# Side-chain changes in a nanobody modelled against a CopG domain protein

A leucine closes the target chain, just beyond a strand that offers a binder both backbone hydrogen bonds and hydrophobic side chains. The target was a bacterial ribbon-helix-helix protein CopG domain-containing protein, possibly a single domain of it, and the binder was a 122-residue nanobody. All structures and outcomes here were computed by structure prediction, not measured, and real binding may differ.

Target sequence: MTLNLTDAEMRVLEELCAKKDLSKTALLRQALRLYQVVEARLEKGDKLFFEDDRTKEKAEVMML

Starting nanobody: QVQLQESGGGLVQAGGSLRLSCAASGTDISKNETGWYRQAPGKERELVAGILDDVLLLYADSVKGRFTISRDNAKNTVYLQMNSLKPEDTAVYYCAVLEYLGLSPEDNKEYWGQGTQVTVSS

Modelled complex:
């Protein structure tokens, strides 16, 4: 399996790996697990929100 | 250079509808976070609706169910369909494009339109 990333995507991947002290493989597996859990919870009817820390206003996140 | 041109604002009676458009140039909206923000007099600018690629949509609680964000990637244009308008929706509406070039705030670019006035009369 080959994954081709843009330069911008590769830069973000490298920054995240450095920040979290993970290999690229470990990070991608973690990202997939996170996405799986979020999708599963939304399918069950849970809601996901961003809350603006300054105003405390919430925006509902709808995964596509 | 990035340019955002909003249109579709105006005066409408409560319960009415408006459709805002934002034509973008110099950036590809299909690969960036694009959205609508609004600012009423004396209030801070707030997110109304957002779309990030094919990943997610965002809606403020106050507009959920009444407003719909969409885009036409071929026209590089984002839309906000506003239904069941209320006087509290009165504000200047801004189109924004957020280009995420890294994880640090200084790595990101924000581009804003000049705003379009929406006035909802009772």
């Amino acid at each position: 399996m080959t994954l081709n990333l843009t330069d911008a995507e590769m830069r973000v991947l490298e920054e995240l790996c450095a920040k979290k002290d993970l290999s690229k493989t470990a990070l991608l597996r973690q990202a997939l697990r996170l996405y799986q859990v979020v999708e599963a919870r939304l399918e069950k009817g849970d809601k996901l929100f961003f809350e603006d820390d300054r105003t405390k206003e919430k925006a509902e996140v709808m995964m596509l | 250079q990035v340019q955002l041109q909003e249109s579709g604002g105006g005066l409408v009676q409560a319960g009415g509808s408006l459709r805002l458009s934002c034509a973008a140039s110099g950036t590809d909206i299909s690969k960036n976070e694009t959205g609508w923000y609004r600012q009423a007099p004396g209030k801070e600018r707030e997110l109304v609706a957002g779309i990030l690629d094919d990943v997610l949509l965002l809606y403020a609680d106050s507009v959920k169910g009444r407003f719909t964000i969409s885009r036409d990637n071929a026209k590089n244009t984002v839309y906000l369909q506003m239904n069941s308008l209320k006087p509290e929706d009165t504000a200047v509406y801004y189109c924004a494009v957020l280009e995420y070039l890294g994880l640090s705030p200084e790595d990101n670019k924000e581009y804003w339109g000049q705003g379009t006035q929406v006035t909802v009369s009772s």

Residues are numbered sequentially along each chain, not by an antibody scheme. In the starting model, the binder's CDR2 and the framework after it paired backbone to backbone with the target between K58 and L64. CDR3 reached a helix bearing target R11, E15 and L16, and binder E44 formed a salt bridge with target R54.

Every change below was made in the binder. Each candidate was built from and compared with the reference, the best design up to that point.

## The CDR2 strand and the CDR3 loop

The first candidate combined L56→F and L101→Y. In CDR2, L56 had rested against target V61, while in CDR3, L101 had made a backbone hydrogen bond to target R11. Grafting these changes onto the reference left its predicted grip about the same, and neither was kept. F56 lay against target Y35 and M63, and Y101 only grazed R11 and E15. The aromatic rings appeared to trade one set of contacts for another.

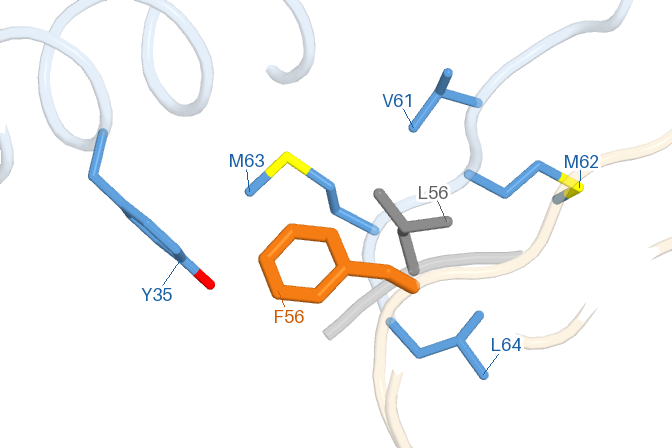
L56→F near target Y35, V61 and M63, with the old side chain gray, the new one orange and target residues blue. In every panel, a dashed line is a polar contact in that particular model; the description keeps to bonds found in a majority of the models.

D54→F and L57→I came next, both in CDR2. D54 had only brushed target L64, whereas L57 had leaned on it and shared a backbone hydrogen bond with target M62. With these changes, predicted binding weakened sharply, and both were dropped. The model could not place the binder reliably, so neither change could be singled out as the cause.

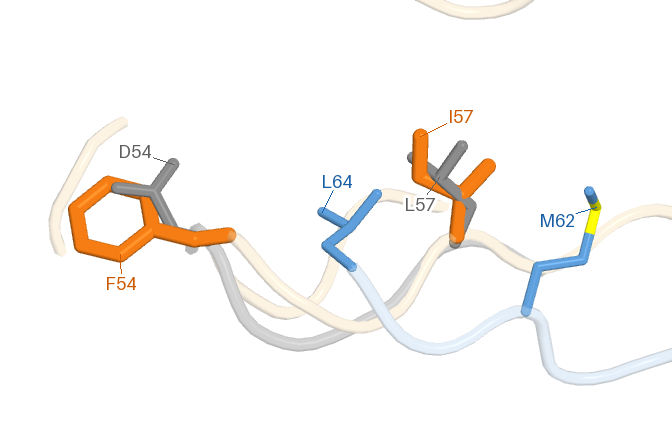
L57→I and D54→F near target M62 and L64, with the variant laid onto the earlier design's pose.

L103→V shortened a CDR3 side chain that had sat against target E15 and L16, with a backbone hydrogen bond to E15. This candidate was expected to bind more tightly and became the reference. V103 kept the same partners and the hydrogen bond, so the contacts did not explain the gain. A compact side chain may simply have fitted the helix surface more easily.

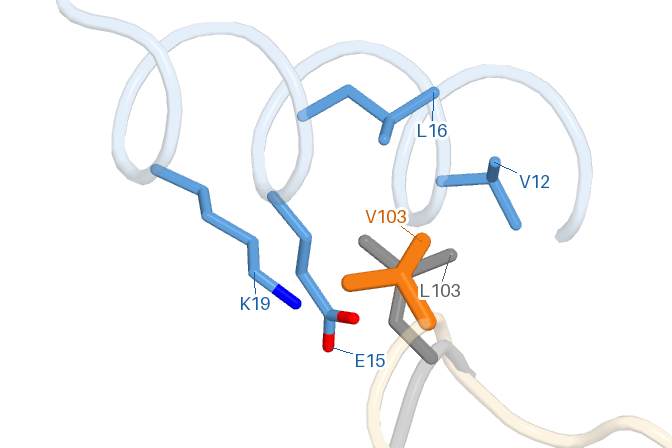
L103→V beside target V12, E15, L16 and K19.

D53→V, Y59→K and V103→K were evaluated together. In CDR2, D53 had lightly touched target L64, and Y59 had lain against target M62 while bonding to the backbone of E60. V103 had held the helix contact. This binder was predicted to bind far more weakly and was discarded. No dependable pose emerged. The lysines may have been costly beside the nonpolar M62 and L16, although no change was isolated.

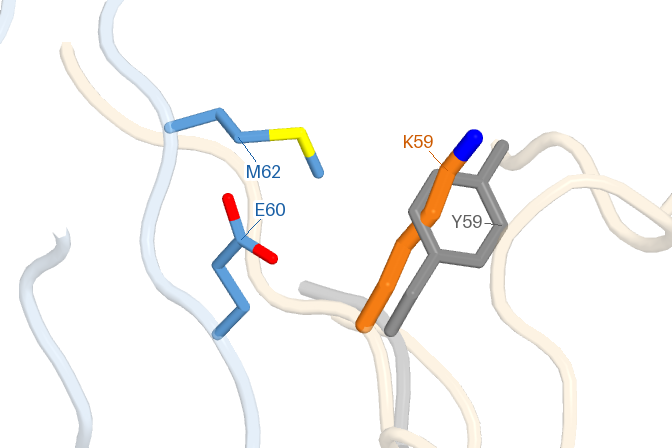
Y59→K near target E60 and M62.

Another candidate carried D54→Q, L57→F and L58→I. D54 had skimmed target L64, L57 had contacted M62 and L64, and L58, also in CDR2, had nestled against target F50 and V61. All told, it bound more weakly in the prediction, and the reference stood. Its placement was uncertain. All the changes were near the paired strand, where side-chain shape may matter as much as hydrophobicity.

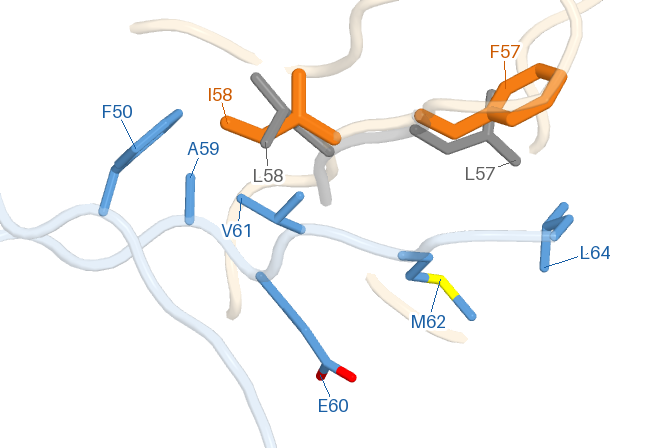
L58→I and L57→F near target F50, V61, M62 and L64.

## The target's C-terminal segment and the binder's periphery

V55→R, L56→I and N108→A were introduced together. In CDR2, V55 had bonded to the backbone of target L64 and L56 had touched V61, while N108 in CDR3 had no lasting contact. Adding these changes improved the modelled grip, and all three were carried forward.

R55 retained the backbone bond, and I56 lay against target M63. Elsewhere, binder V103 gained contact with target V12, and binder E44 lost contact with target T55. Isoleucine favors strand geometry, and arginine could complement the negative charge at the end of the target chain, but the individual contributions were not separated.

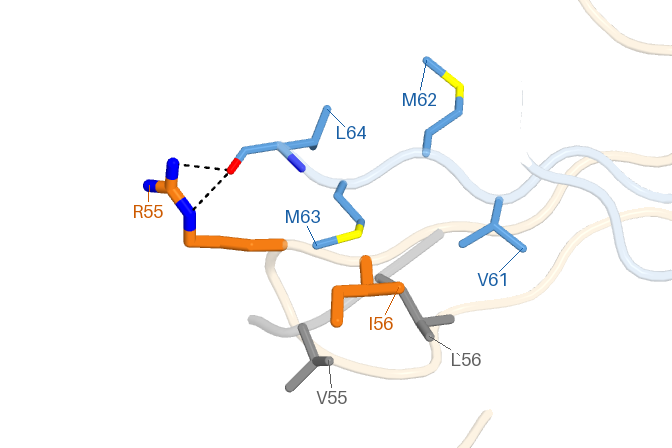
V55→R and L56→I near target V61, M63 and L64, with the old binder laid onto the new pose.

I29→V trimmed a CDR1 residue that had no consistent contact with the target. With this change, predicted binding held about steady, and I29 was retained. V29 also stayed clear of the target, which probably explained the indifference.

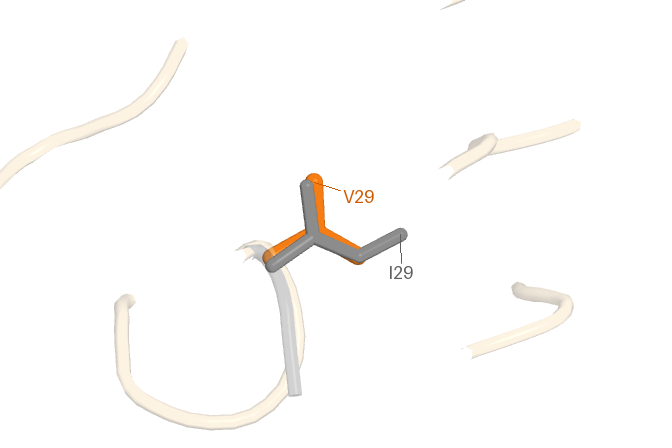
I29→V, with no target residue close enough to be drawn.

## Side chains along the paired strand

L57→A, L58→T and Y59→K altered consecutive CDR2 residues, which had rested on target L64, on F50 and V61, and on M62, respectively. The candidate was expected to bind more weakly than the reference and was set aside. The backbone bonds to M62 and E60 survived, and T58 and K59 kept their predecessors' partners. However, A57 no longer reached L64, and binder K64 stopped lying against target E60. Strand pairing alone seemed unable to make up for thinner hydrophobic cover.

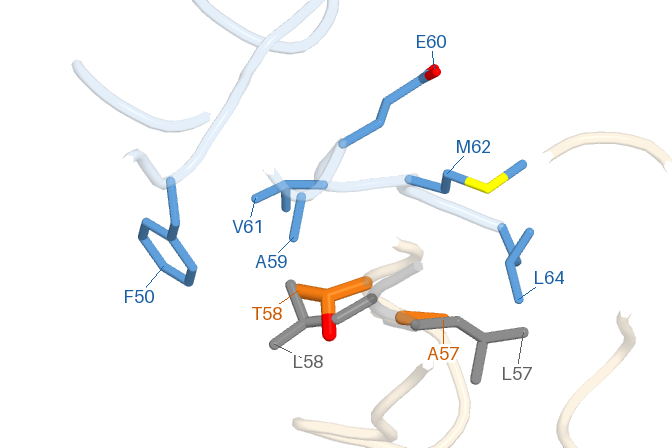
L58→T and L57→A near target F50, V61, M62 and L64.

The next evaluation covered L52→T, L58→F and G102→T. L52 in CDR2 had grazed target F50, L58 had sat against F50 and V61, and G102 in CDR3 had grazed target E15. Computed binding was much weaker, and none of the changes was kept. The complex could not be modelled with confidence. Crowding by F58, the loss of L52 or the loss of glycine's flexibility could each have contributed.

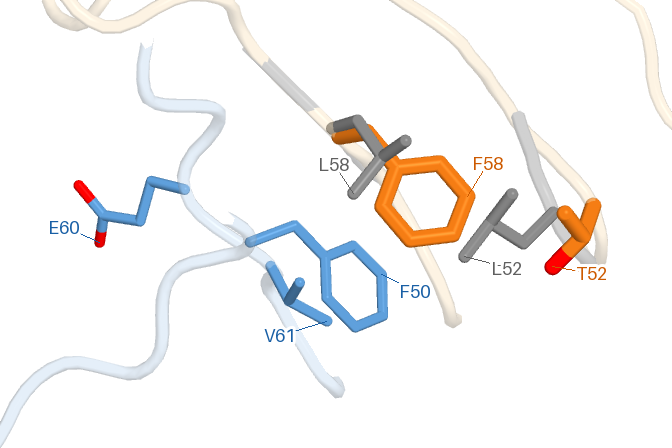
L58→F and L52→T near target F50, E60 and V61.

L57→H and Y59→N put polar side chains where the binder had covered target L64 and M62. Overall, this candidate was predicted to bind about as well as the reference, which was retained. H57 still touched L64 and both backbone bonds persisted, but N59 lost the packing with M62. Binder E46 gained contact with target E57. Target E60 lost both its packing with binder K64 and its like-charge approach to binder D61. These gains and losses may have cancelled.

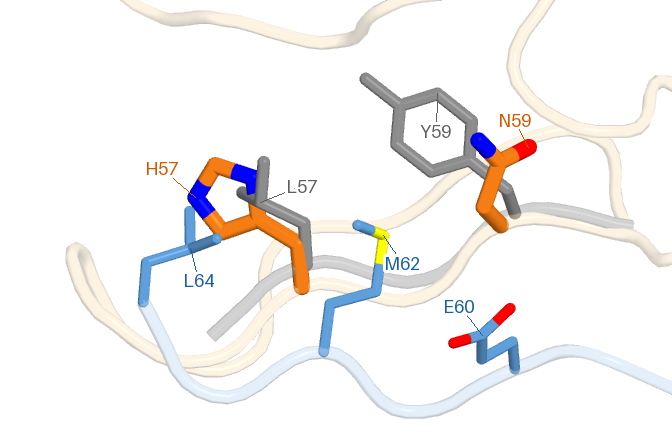
L57→H and Y59→N near target E60, M62 and L64.

R55→F replaced the arginine whose backbone had bonded to target L64. Placing this change on the reference loosened its predicted grip, so R55 stayed. F55 made the same backbone bond, which pointed to the side chain itself. A flexible, positive residue may have suited the end of the target chain better than an aromatic ring, although no salt bridge was seen there.

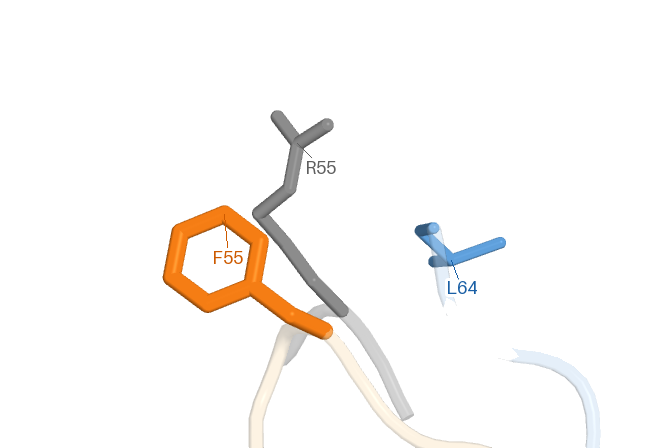
R55→F beside target L64.

L57→H was then tested alone, at the position that had touched target L64 and paired with M62. With histidine there, modelled binding was essentially unchanged, and leucine was kept. H57 preserved both interactions, suggesting that its ring could stand in for leucine against L64. Binder D107 no longer lay close to the like-charged target E15, without evident benefit.

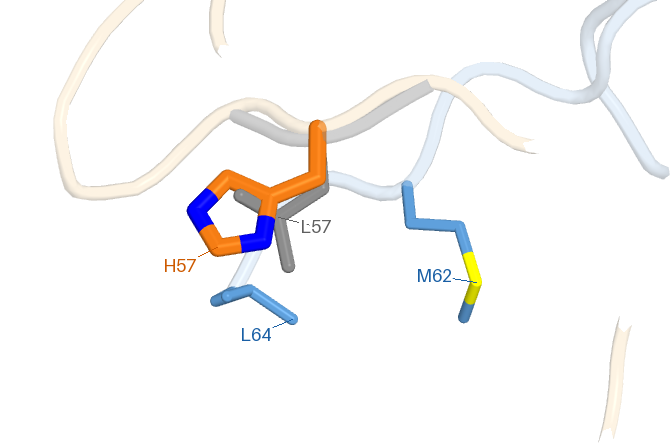
L57→H beside target M62 and L64.

## In and around the strand and helix contacts

D53→A in CDR2 and L98→I in CDR3 changed residues that had no stable contact in the reference. The resulting candidate was expected to bind more tightly and became the new reference. Neither new residue engaged the target, but binder L58 gained contact with target A59. The effect was probably indirect, perhaps through loop shape or the removal of a negative charge, and could not be assigned to either change.

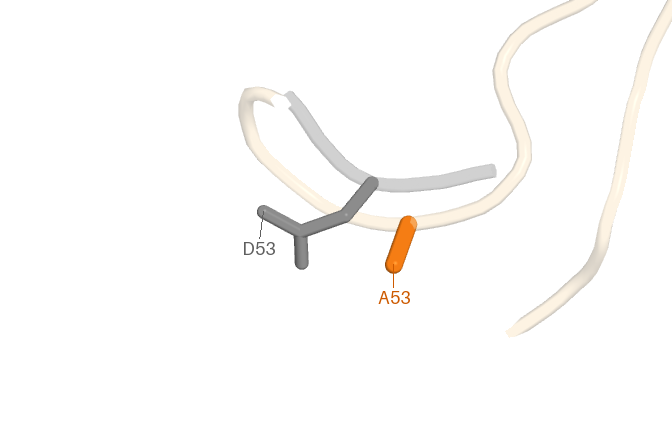
D53→A, with no target residue close enough to be drawn.

L58→G and V103→S were assessed as a pair. L58 had been bedded against target F50, A59 and V61, and V103 against target V12, E15 and L16. This binder was predicted to bind far more weakly and was not pursued. No reliable pose was obtained. Stripping nonpolar side chains from the strand and helix contacts at once probably left too little to anchor the binder.

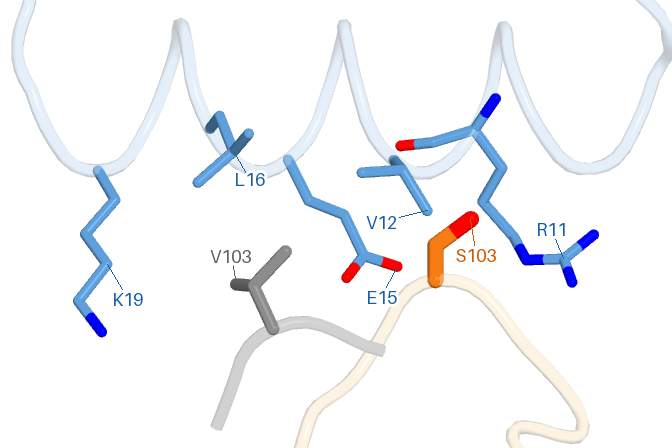
V103→S near target V12, E15 and L16, with the variant laid onto the earlier design's pose.

I56→V, L57→I and V103→I exchanged one aliphatic side chain for another at positions facing target M63, L64 and the helix, respectively. Taken together, they gave weaker predicted binding, and the reference was unchanged. V56 and I57 kept their partners, while I103 reached target K19 but no longer touched V12. As with leucine, a side chain larger than valine may have fitted less well at 103, though the CDR2 changes could also have been responsible.

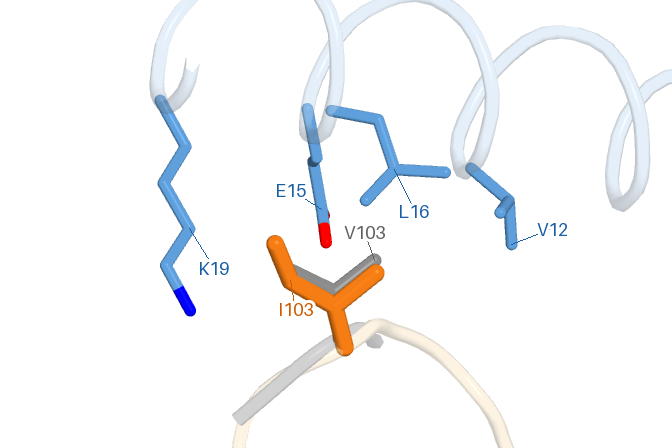
V103→I beside target V12, E15, L16 and K19.

## Loop positions outside the contact surface

I29→V was tried on the updated reference, in which I29 still lay away from the target. Grafting it on left the computed grip much as before, and it was not adopted. V29 made no regular contact. Binder L52 settled against target F50, while binder D61 lost its backbone bond to target K58, shifts that may have offset each other.

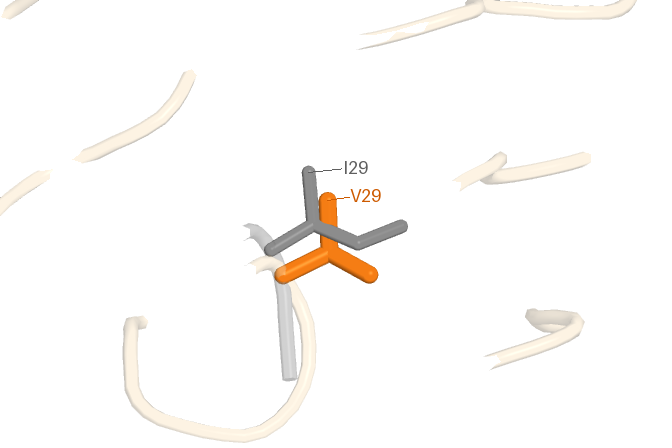
I29→V in CDR1, with no target residue near enough to appear.

P105→R and E106→R changed neighboring CDR3 residues, neither of which had held a contact with the target. With the two arginines, predicted binding improved, and both were carried forward. Neither made a steady contact, but binder D107 no longer lay close to target E15. Because that repulsion had also vanished with L57→H without a gain, it was unlikely to be the whole explanation. A more positive loop near the acidic E15, or a different loop shape without proline, may have helped.

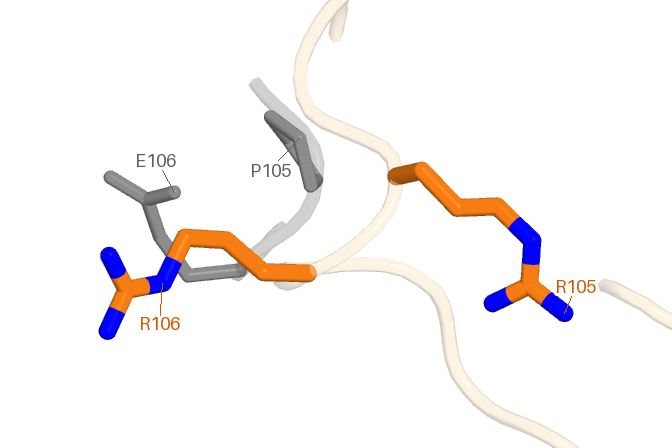
P105→R and E106→R, with no target residue close enough to be drawn.

I29→V and S30→G in CDR1 were combined with D54→P in CDR2. None of the old residues had a persistent contact in the reference. The candidate was expected to bind about as tightly and did not replace it. The new residues likewise stayed off the target, which probably accounted for the tolerance.

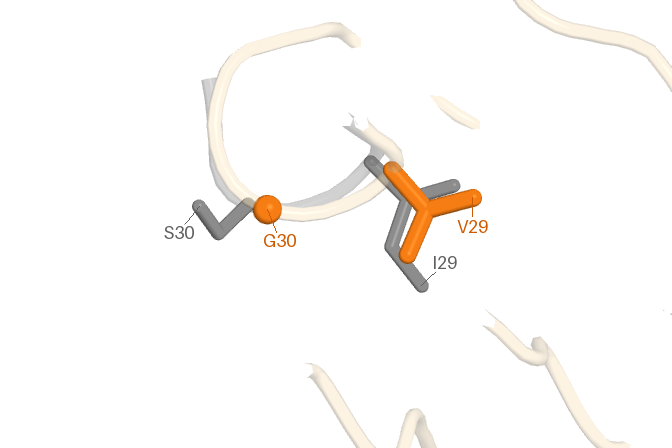
I29→V and S30→G, with no target residue close enough to be drawn.

## What the target wants from a binder

The best design overall carried D53→A, V55→R, L56→I, L98→I, L103→V, P105→R, E106→R and N108→A. It was predicted to bind far better than the starting nanobody, with moderate confidence in the modelled interface.

Final nanobody: QVQLQESGGGLVQAGGSLRLSCAASGTDISKNETGWYRQAPGKERELVAGILADRILLYADSVKGRFTISRDNAKNTVYLQMNSLKPEDTAVYYCAVIEYLGVSRRDAKEYWGQGTQVTVSS

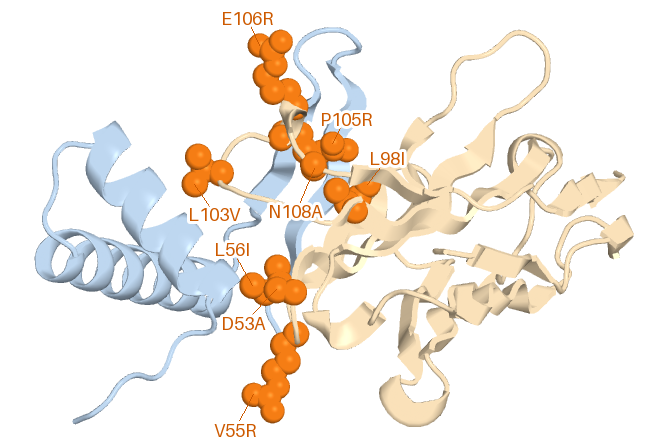
The final complex, with the target pale blue, the binder pale orange and side chains that differ from the start shown as orange spheres.

The predictions favored a binder that pairs its backbone at positions 55, 57, 59 and 61 with target L64, M62, E60 and K58, and covers that strand with well-fitting side chains. Arginine was preferred to phenylalanine at 55. Isoleucine at 56 met target M63, and leucine or histidine at 57 covered L64. Leucine at 58 lay against F50, A59 and V61, and every candidate replacing it fared worse, though always alongside other changes. Tyrosine at 59 covered M62, but asparagine was tolerated together with H57.

At the helix, the predictions favored a compact hydrophobic valine at 103, against target V12, E15 and L16, with arginines nearby at 105 and 106. Salt bridges from binder E44 to target R54 and from binder K64 to target E60 flanked the site, although those positions were never varied. The CDR1 changes made little difference.

The predictions argued against an aromatic ring at 55 and a return to leucine at 103. Less directly, since the changes came in combinations, they disfavored replacing L58, placing alanine, isoleucine or phenylalanine at 57, placing lysine at 59, and making 103 polar or charged.